Q: The target is the C-type lectin domain of mouse killer cell lectin-like receptor subfamily B member 1B, allele B.

Target sequence: HRDKCFHVSQVSNTWKECRIDCDKKGATLLLIQDQEELRFLLDSIKEKYNSFWIGLSYTLTDMNWKWINGTAFNSDVLKITGVTENGSCAAISGEKVTSEGCSSDNRWICQ

Starting minibinder: SLRFLYEIFKATEKYSGYSLEYLENLLHRLKRVRENKRNAKSEEERKEAEKKERRALARIFRVLRHAYEAALAQ

Folding the sequences together gives this model.
Amino acid sequence: HRDKCFHVSQVSNTWKECRIDCDKKGATLLLIQDQEELRFLLDSIKEKYNSFWIGLSYTLTDMNWKWINGTAFNSDVLKITGVTENGSCAAISGEKVTSEGCSSDNRWICQ
Amino acid sequence: SLRFLYEIFKATEKYSGYSLEYLENLLHRLKRVRENKRNAKSEEERKEAEKKERRALARIFRVLRHAYEAALAQ
């Protein structure tokens, strides 16, 4: 985070479209290592009532959350709140990483 | 009304898996989308705003469905 450069979108879209946008810019949706990194990000983006997609989604194939870089999600170091089901994606919302339907509209963060 | 939805969210917080803060965010986003729809100045803007409104409502109903299902499991 200290040496990271990231871009916060001004508009909203679905998770898939936001992933595509990051990819087109030569970036990726945000990856978060643990709760400490989340806390630093929250201090940087103090925006009330907004949600931001990150590079984490749930797949039925793996029956688990997975980061877009291929790394498996580790619930020991980062919590996801809300209900997990098919078609779930993760966003930063309410100061937490939150499970949402992937077709929801959120702003997003590329890294 | 948004107050009615807020009271429902408050009553379901412990069952839904979502915090009241998250639920308040959903209501504020719906309010903003409705304002954008009222202020649309072209057919293209209006159609985009209607799409965003449908998505915002679907997001709220997803939370309500989960809260209902959790309450039935009690």
């Amino acid at each position: 985070h200290r040496d990271k450069c990231f871009h916060v979108s001004q508009v909203s879209n679905t998770w898939k479209e936001c992933r595509i946008d990051c990819d087109k810019k030569g970036a990726t949706l945000l990856l978060i290592q643990d709760q400490e990194e989340l806390r630093f990000l929250l201090d940087s983006i103090k925006e009330k009532y907004n949600s931001f997609w990150i590079g984490l989604s749930y797949t039925l194939t793996d029956m688990n959350w997975k980061w877009i870089n291929g790394t498996a999600f580790n619930s020991d170091v980062l919590k996801i709140t809300g209900v997990t089901e098919n078609g779930s994606c993760a966003a930063i919302s309410g100061e937490k990483v939150t499970s949402e339907g992937c077709s929801s509209d959120n702003r997003w963060i590329c890294q | 009304s948004l107050r009615f939805l807020y009271e429902i969210f408050k009553a379901t917080e412990k069952y839904s898996g979502y915090s009241l803060e998250y639920l308040e965010n959903l209501l504020h986003r719906l309010k903003r989308v409705r304002e954008n729809k009222r202020n649309a100045k072209s057919e293209e803007e209006r159609k985009e705003a209607e799409k965003k409104e449908r998505r915002a409502l679907a997001r709220i109903f997803r939370v309500l469905r989960h809260a209902y299902e959790a309450a039935l499991a009690q």

All structures and binding effects here are computed, not measured.

What happens when the binder takes Y to I at position 18, N to L at 25 and R to I at 62?

A: The variant is expected to reduce affinity greatly, and has no reliable pose. Y18, in a binder loop, lay against target G82, V83 and T98 and hydrogen-bonded to the V83 and S99 backbones. Binder N25 touched target Y49, and R62 formed a salt bridge with target E85. The aliphatic replacements cannot make those polar bonds, but no single mutation can be blamed.

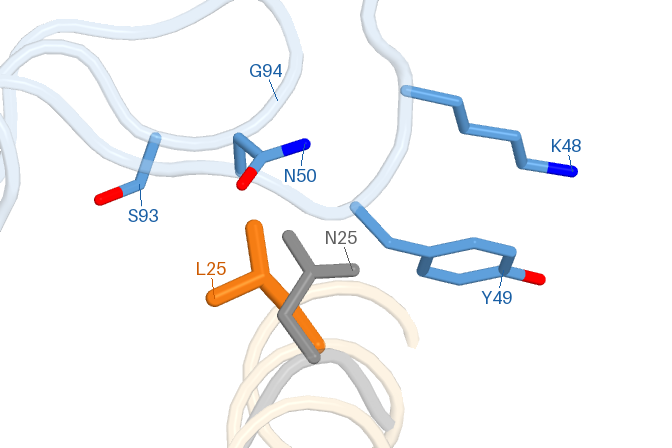
N to L at position 25 near target Y49, N50 and S93, with the old side chain gray, the new orange and target residues blue. Each close-up shows one of several predicted models, with close polar atoms joined by dashes; the discussion ignores those that don't recur across predictions.

Q: What about G to A at position 17, E to D at 21 and R to K at 29?

A: Together they are expected to enhance affinity, and this becomes the reference. A17 rests against target G82, where glycine made a backbone hydrogen bond. K29 bonds to target S51 instead of the D105 backbone. Position 21 loses a marginal contact with target G94. Which change helps is unresolved.

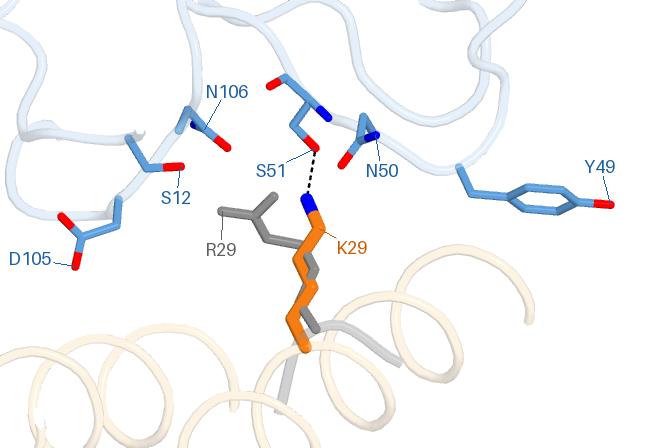
R to K at position 29, near target S51 and D105.

Q: And A to D at position 17, K to T at 29 and H to V at 66?

A: A large reduction in affinity is expected, with no dependable placement. Aspartate brings charge beside target G82, threonine may not reach target S51, and valine cannot keep histidine's hydrogen bond to target E85. Any could contribute.

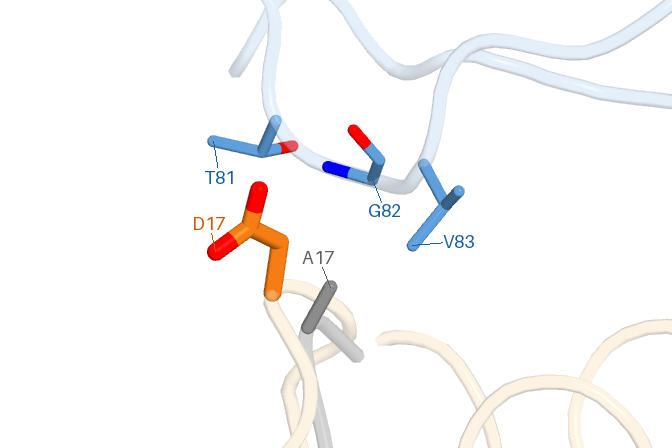
A to D at position 17, near target G82.

Q: How do K to D at position 29, R to I at 55 and R to A at 59 fare?

A: They are expected to reduce affinity sharply, leaving the pose uncertain. Binder R55 and R59 formed salt bridges with target D105 and E100, respectively. Removing three positive charges while adding a negative one may suit this acidic patch poorly.

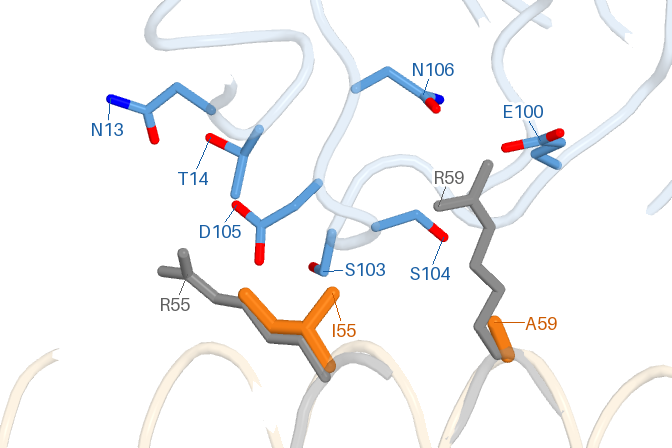
R to A at position 59 and R to I at 55, overlaid on the earlier pose near target E100 and D105.

Q: What does Y to W at position 18 do alone?

A: It is expected to reduce affinity greatly, and no convincing pose emerges. Tryptophan is bulkier and lacks the hydroxyl, suggesting that the site around target V83, T98 and S99 needs more than just an aromatic ring.

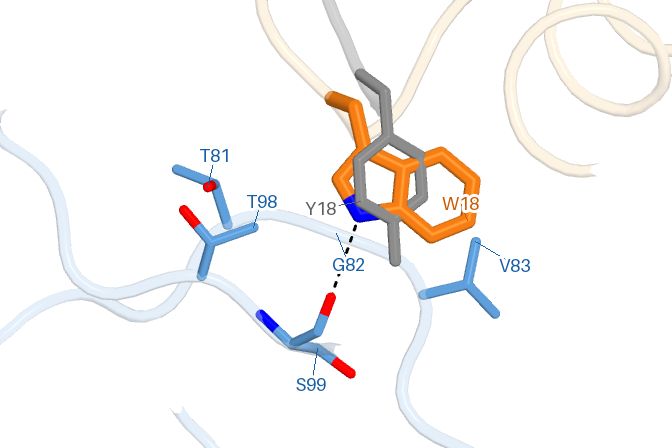
Y to W at position 18, near target V83, T98 and S99.

Q: What follows from N to L at position 25, R to K at 55 and R to L at 62?

A: Expected affinity is about unchanged, so the reference stays. The binder shifts. L25 trades a backbone hydrogen bond to target Y49 for packing against Y49, N50 and S93. K55 bonds to the target S103 backbone instead of pairing with D105, while L62 gives up arginine's contacts, including target E85. Gains may offset losses.

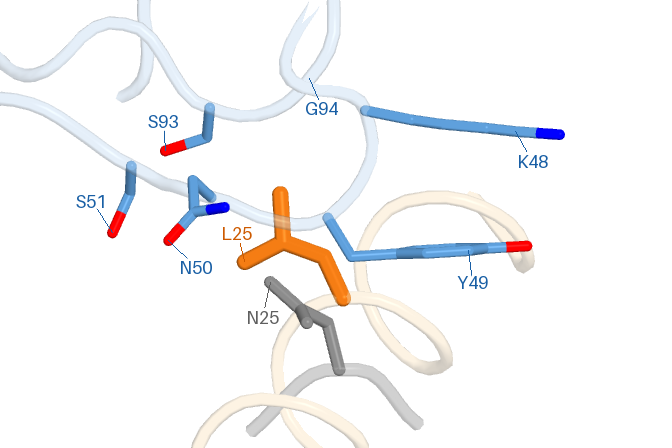
N to L at position 25, near target Y49, N50 and S93.

Q: How about R to N at position 65?

A: This mutation is expected to reduce affinity substantially. Binder R65, on the third helix, formed a salt bridge with target E85, whereas the shorter, neutral asparagine makes no lasting contact. Binder Y18 and R62 also lose hydrogen bonds to the target backbone, so arginine may steady its surroundings.

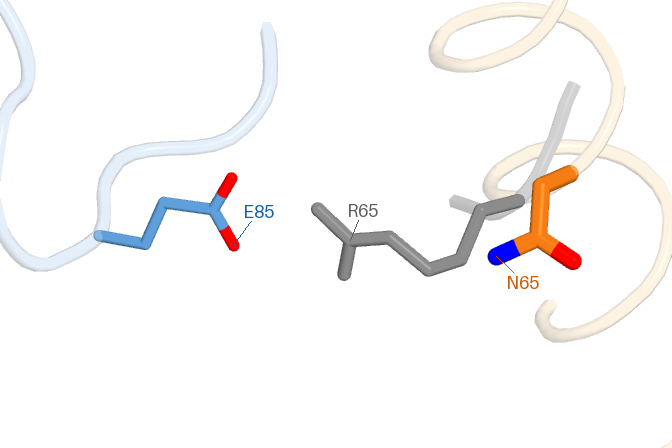
R to N at position 65, near target E85.

Q: And Y to F at position 18, K to A at 29 and R to Y at 62?

A: Expected affinity falls steeply, with no trustworthy pose. Phenylalanine keeps the ring but loses its hydrogen-bonding hydroxyl, alanine cannot bond to target S51, and tyrosine cannot form a salt bridge with target E85. Their effects cannot be separated.

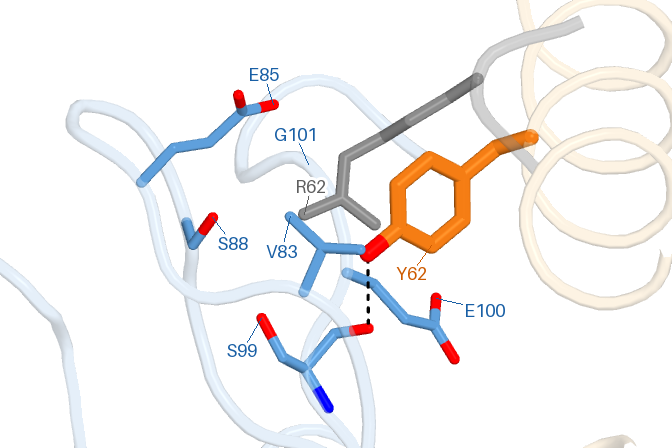
R to Y at position 62, near target E85 and E100.

Q: What comes of Y to N at position 18, Y to I at 22 and R to Q at 62?

A: The combination is expected to reduce affinity greatly, and its placement is unresolved. Binder Y22, on the second helix, covered target S93, T98 and E100 and hydrogen-bonded to E100. Losing both tyrosine rings plausibly strips away much of the packing, while glutamine removes the charge facing target E85.

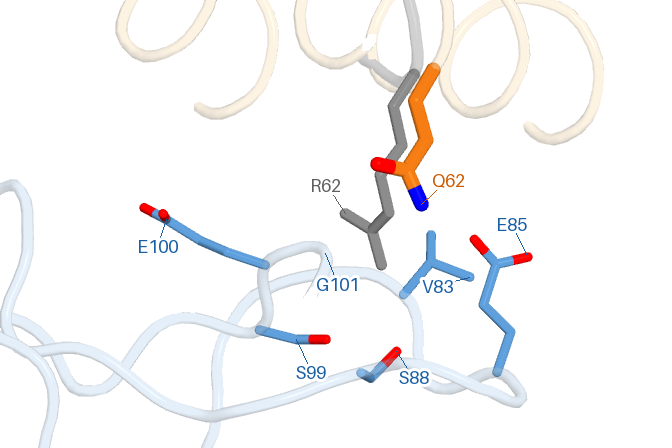
R to Q at position 62, overlaid on the earlier pose near target E85 and E100.

Q: What about Y to H at position 22, K to Y at 52 and R to H at 55?

A: A large drop in affinity is expected, with no credible pose. Binder K52 and R55 both formed salt bridges with target D105, which tyrosine and mostly neutral histidine are unlikely to replace. The smaller ring at 22 cannot be judged separately.

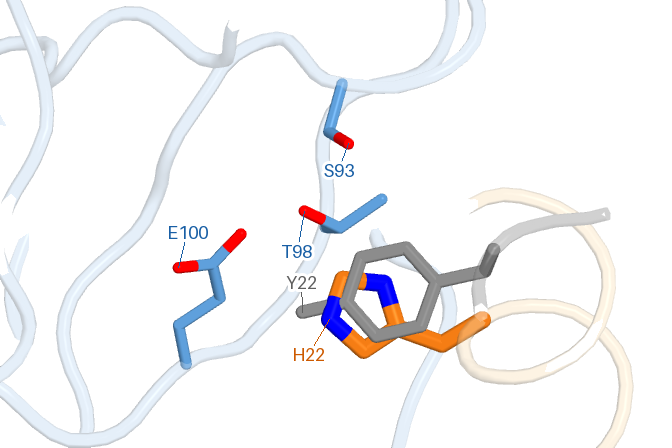
Y to H at position 22, near target S93, T98 and E100.

Q: What is the effect of R to E at position 59?

A: It is expected to enhance affinity, giving a new reference. Arginine paired with target E100. Glutamate packs against E100 despite their like charges, and hydrogen-bonds to the target G101 backbone. Binder K29 takes over the E100 salt bridge and H28 touches target Y49, though K52 loses its bridge to target D105. The rearrangement may outweigh the repulsion.

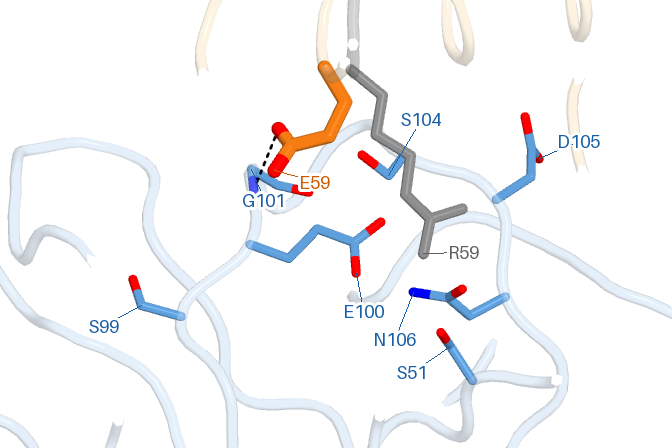
R to E at position 59, near target E100 and G101.

Q: And E to S at position 59?

A: That is expected to reduce affinity, so glutamate stays. Serine bonds to target S104, but the bond to target G101 disappears, as does binder K29's bridge to E100. Simply removing arginine therefore seems not to deliver glutamate's full benefit.

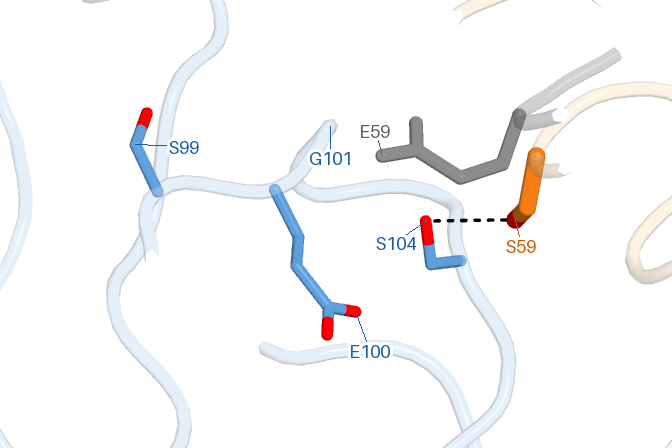
E to S at position 59, near target E100, G101 and S104.

Q: How do Y to K at position 18, K to R at 29 and H to L at 66 compare?

A: They are expected to reduce affinity markedly. R29 keeps the bridge to target E100, and L66 touches target V83 and E85 without histidine's hydrogen bond. K18 contacts only target T81, abandoning tyrosine's site, while binder A17 and Y22 lose packing. Position 18 is the likeliest cause, though it is not isolated.

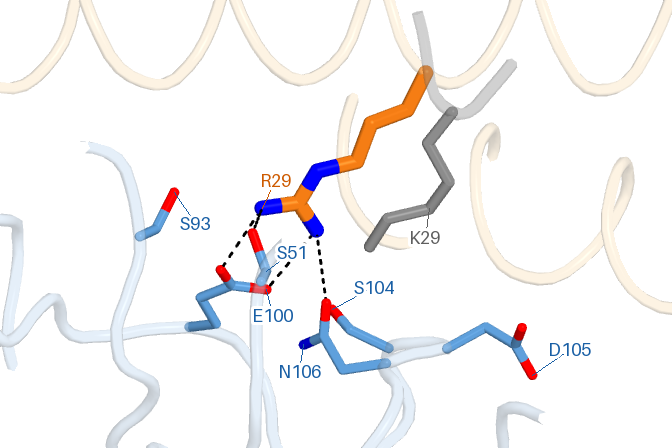
K to R at position 29, near target S51, E100 and N106.

Q: What about K to P at position 14?

A: Expected affinity is essentially the same, and the reference stands. Neither residue makes sustained contact with the target from this spot on the first helix.

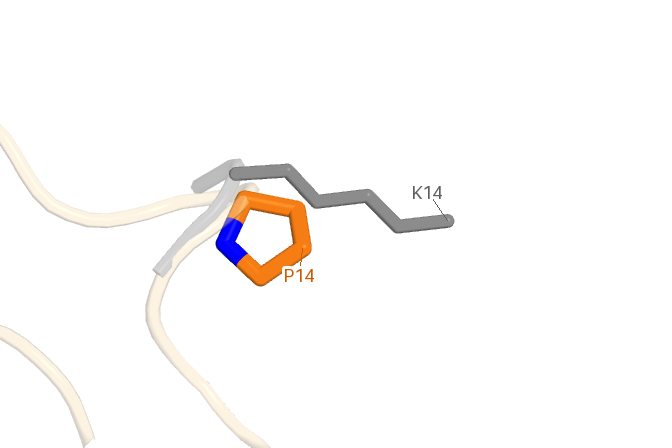
K to P at position 14, with no target residue close enough to draw.

Q: What happens with Y to H at position 22, L to I at 23 and K to H at 29?

A: The variant is expected to enhance affinity and becomes the reference. H22 retains tyrosine's packing but hydrogen-bonds to target S93 instead of E100. H29 gives up the E100 bridge, touching target D105 and bonding to its side chain and backbone. Position 23 stays off the interface, while binder R32 gains a bond to the target Y49 backbone. The compact, polar rings may fit well, but credit cannot be divided.

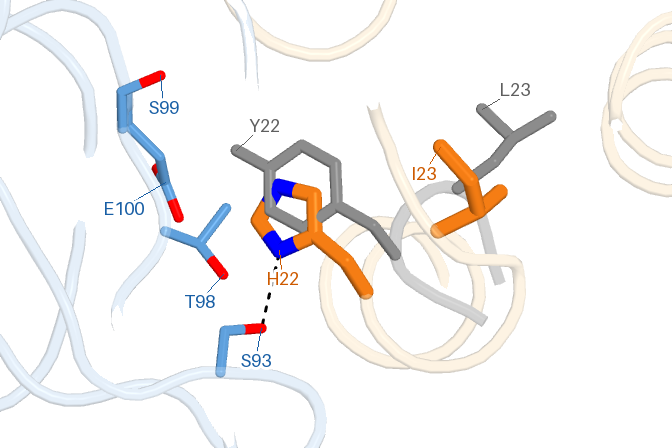
Y to H at position 22 and L to I at 23, near target S93, T98 and E100.

Q: And H to T at position 66?

A: No appreciable change in affinity is expected, so histidine stays. Threonine still touches target V83 but loses the hydrogen bond to E85. That bond may be dispensable, or offset by binder Y18's new bonds to target S99.

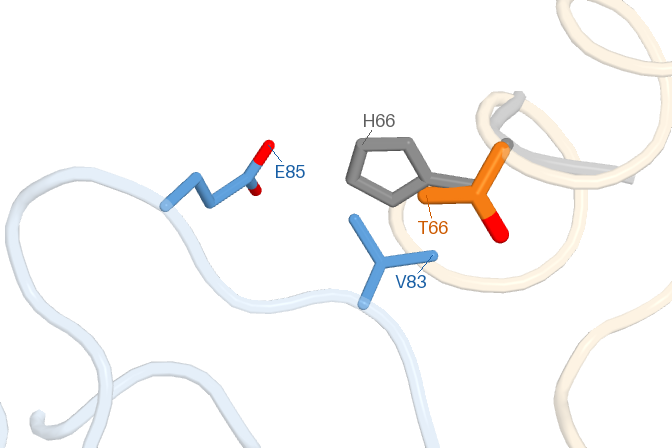
H to T at position 66, near target V83 and E85.

Q: Which design is best overall?

A: The one carrying A17, D21, H22, I23, H29 and E59, which has a confidently modelled interface and is expected to enhance affinity greatly over the start.

Final sequence: SLRFLYEIFKATEKYSAYSLDHIENLLHHLKRVRENKRNAKSEEERKEAEKKERRALAEIFRVLRHAYEAALAQ

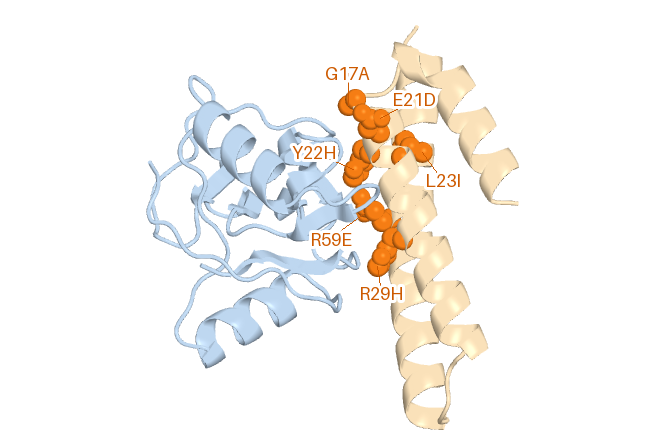
The final complex, with the target pale blue, the binder pale orange and side chains that differ from the start as orange spheres.

Q: What does this target want from a binder?

A: The predictions favor tyrosine at binder position 18, against target G82, V83 and T98, with alanine beside it at 17. They favor a hydrogen-bonding ring at 22 over target S93, T98 and E100, and histidine at 29 facing target D105, though these histidines succeeded only jointly. At 59, glutamate beats arginine and serine despite the nearby target E100. Arginine at 65 appears valuable, although its bridge to target E85 is not evident in the final model. Positions 14, 25, 62 and 66 allow some change.

They argue against replacing Y18, which always accompanied a large predicted loss, and against removing several positive charges facing target E100 and D105 at once.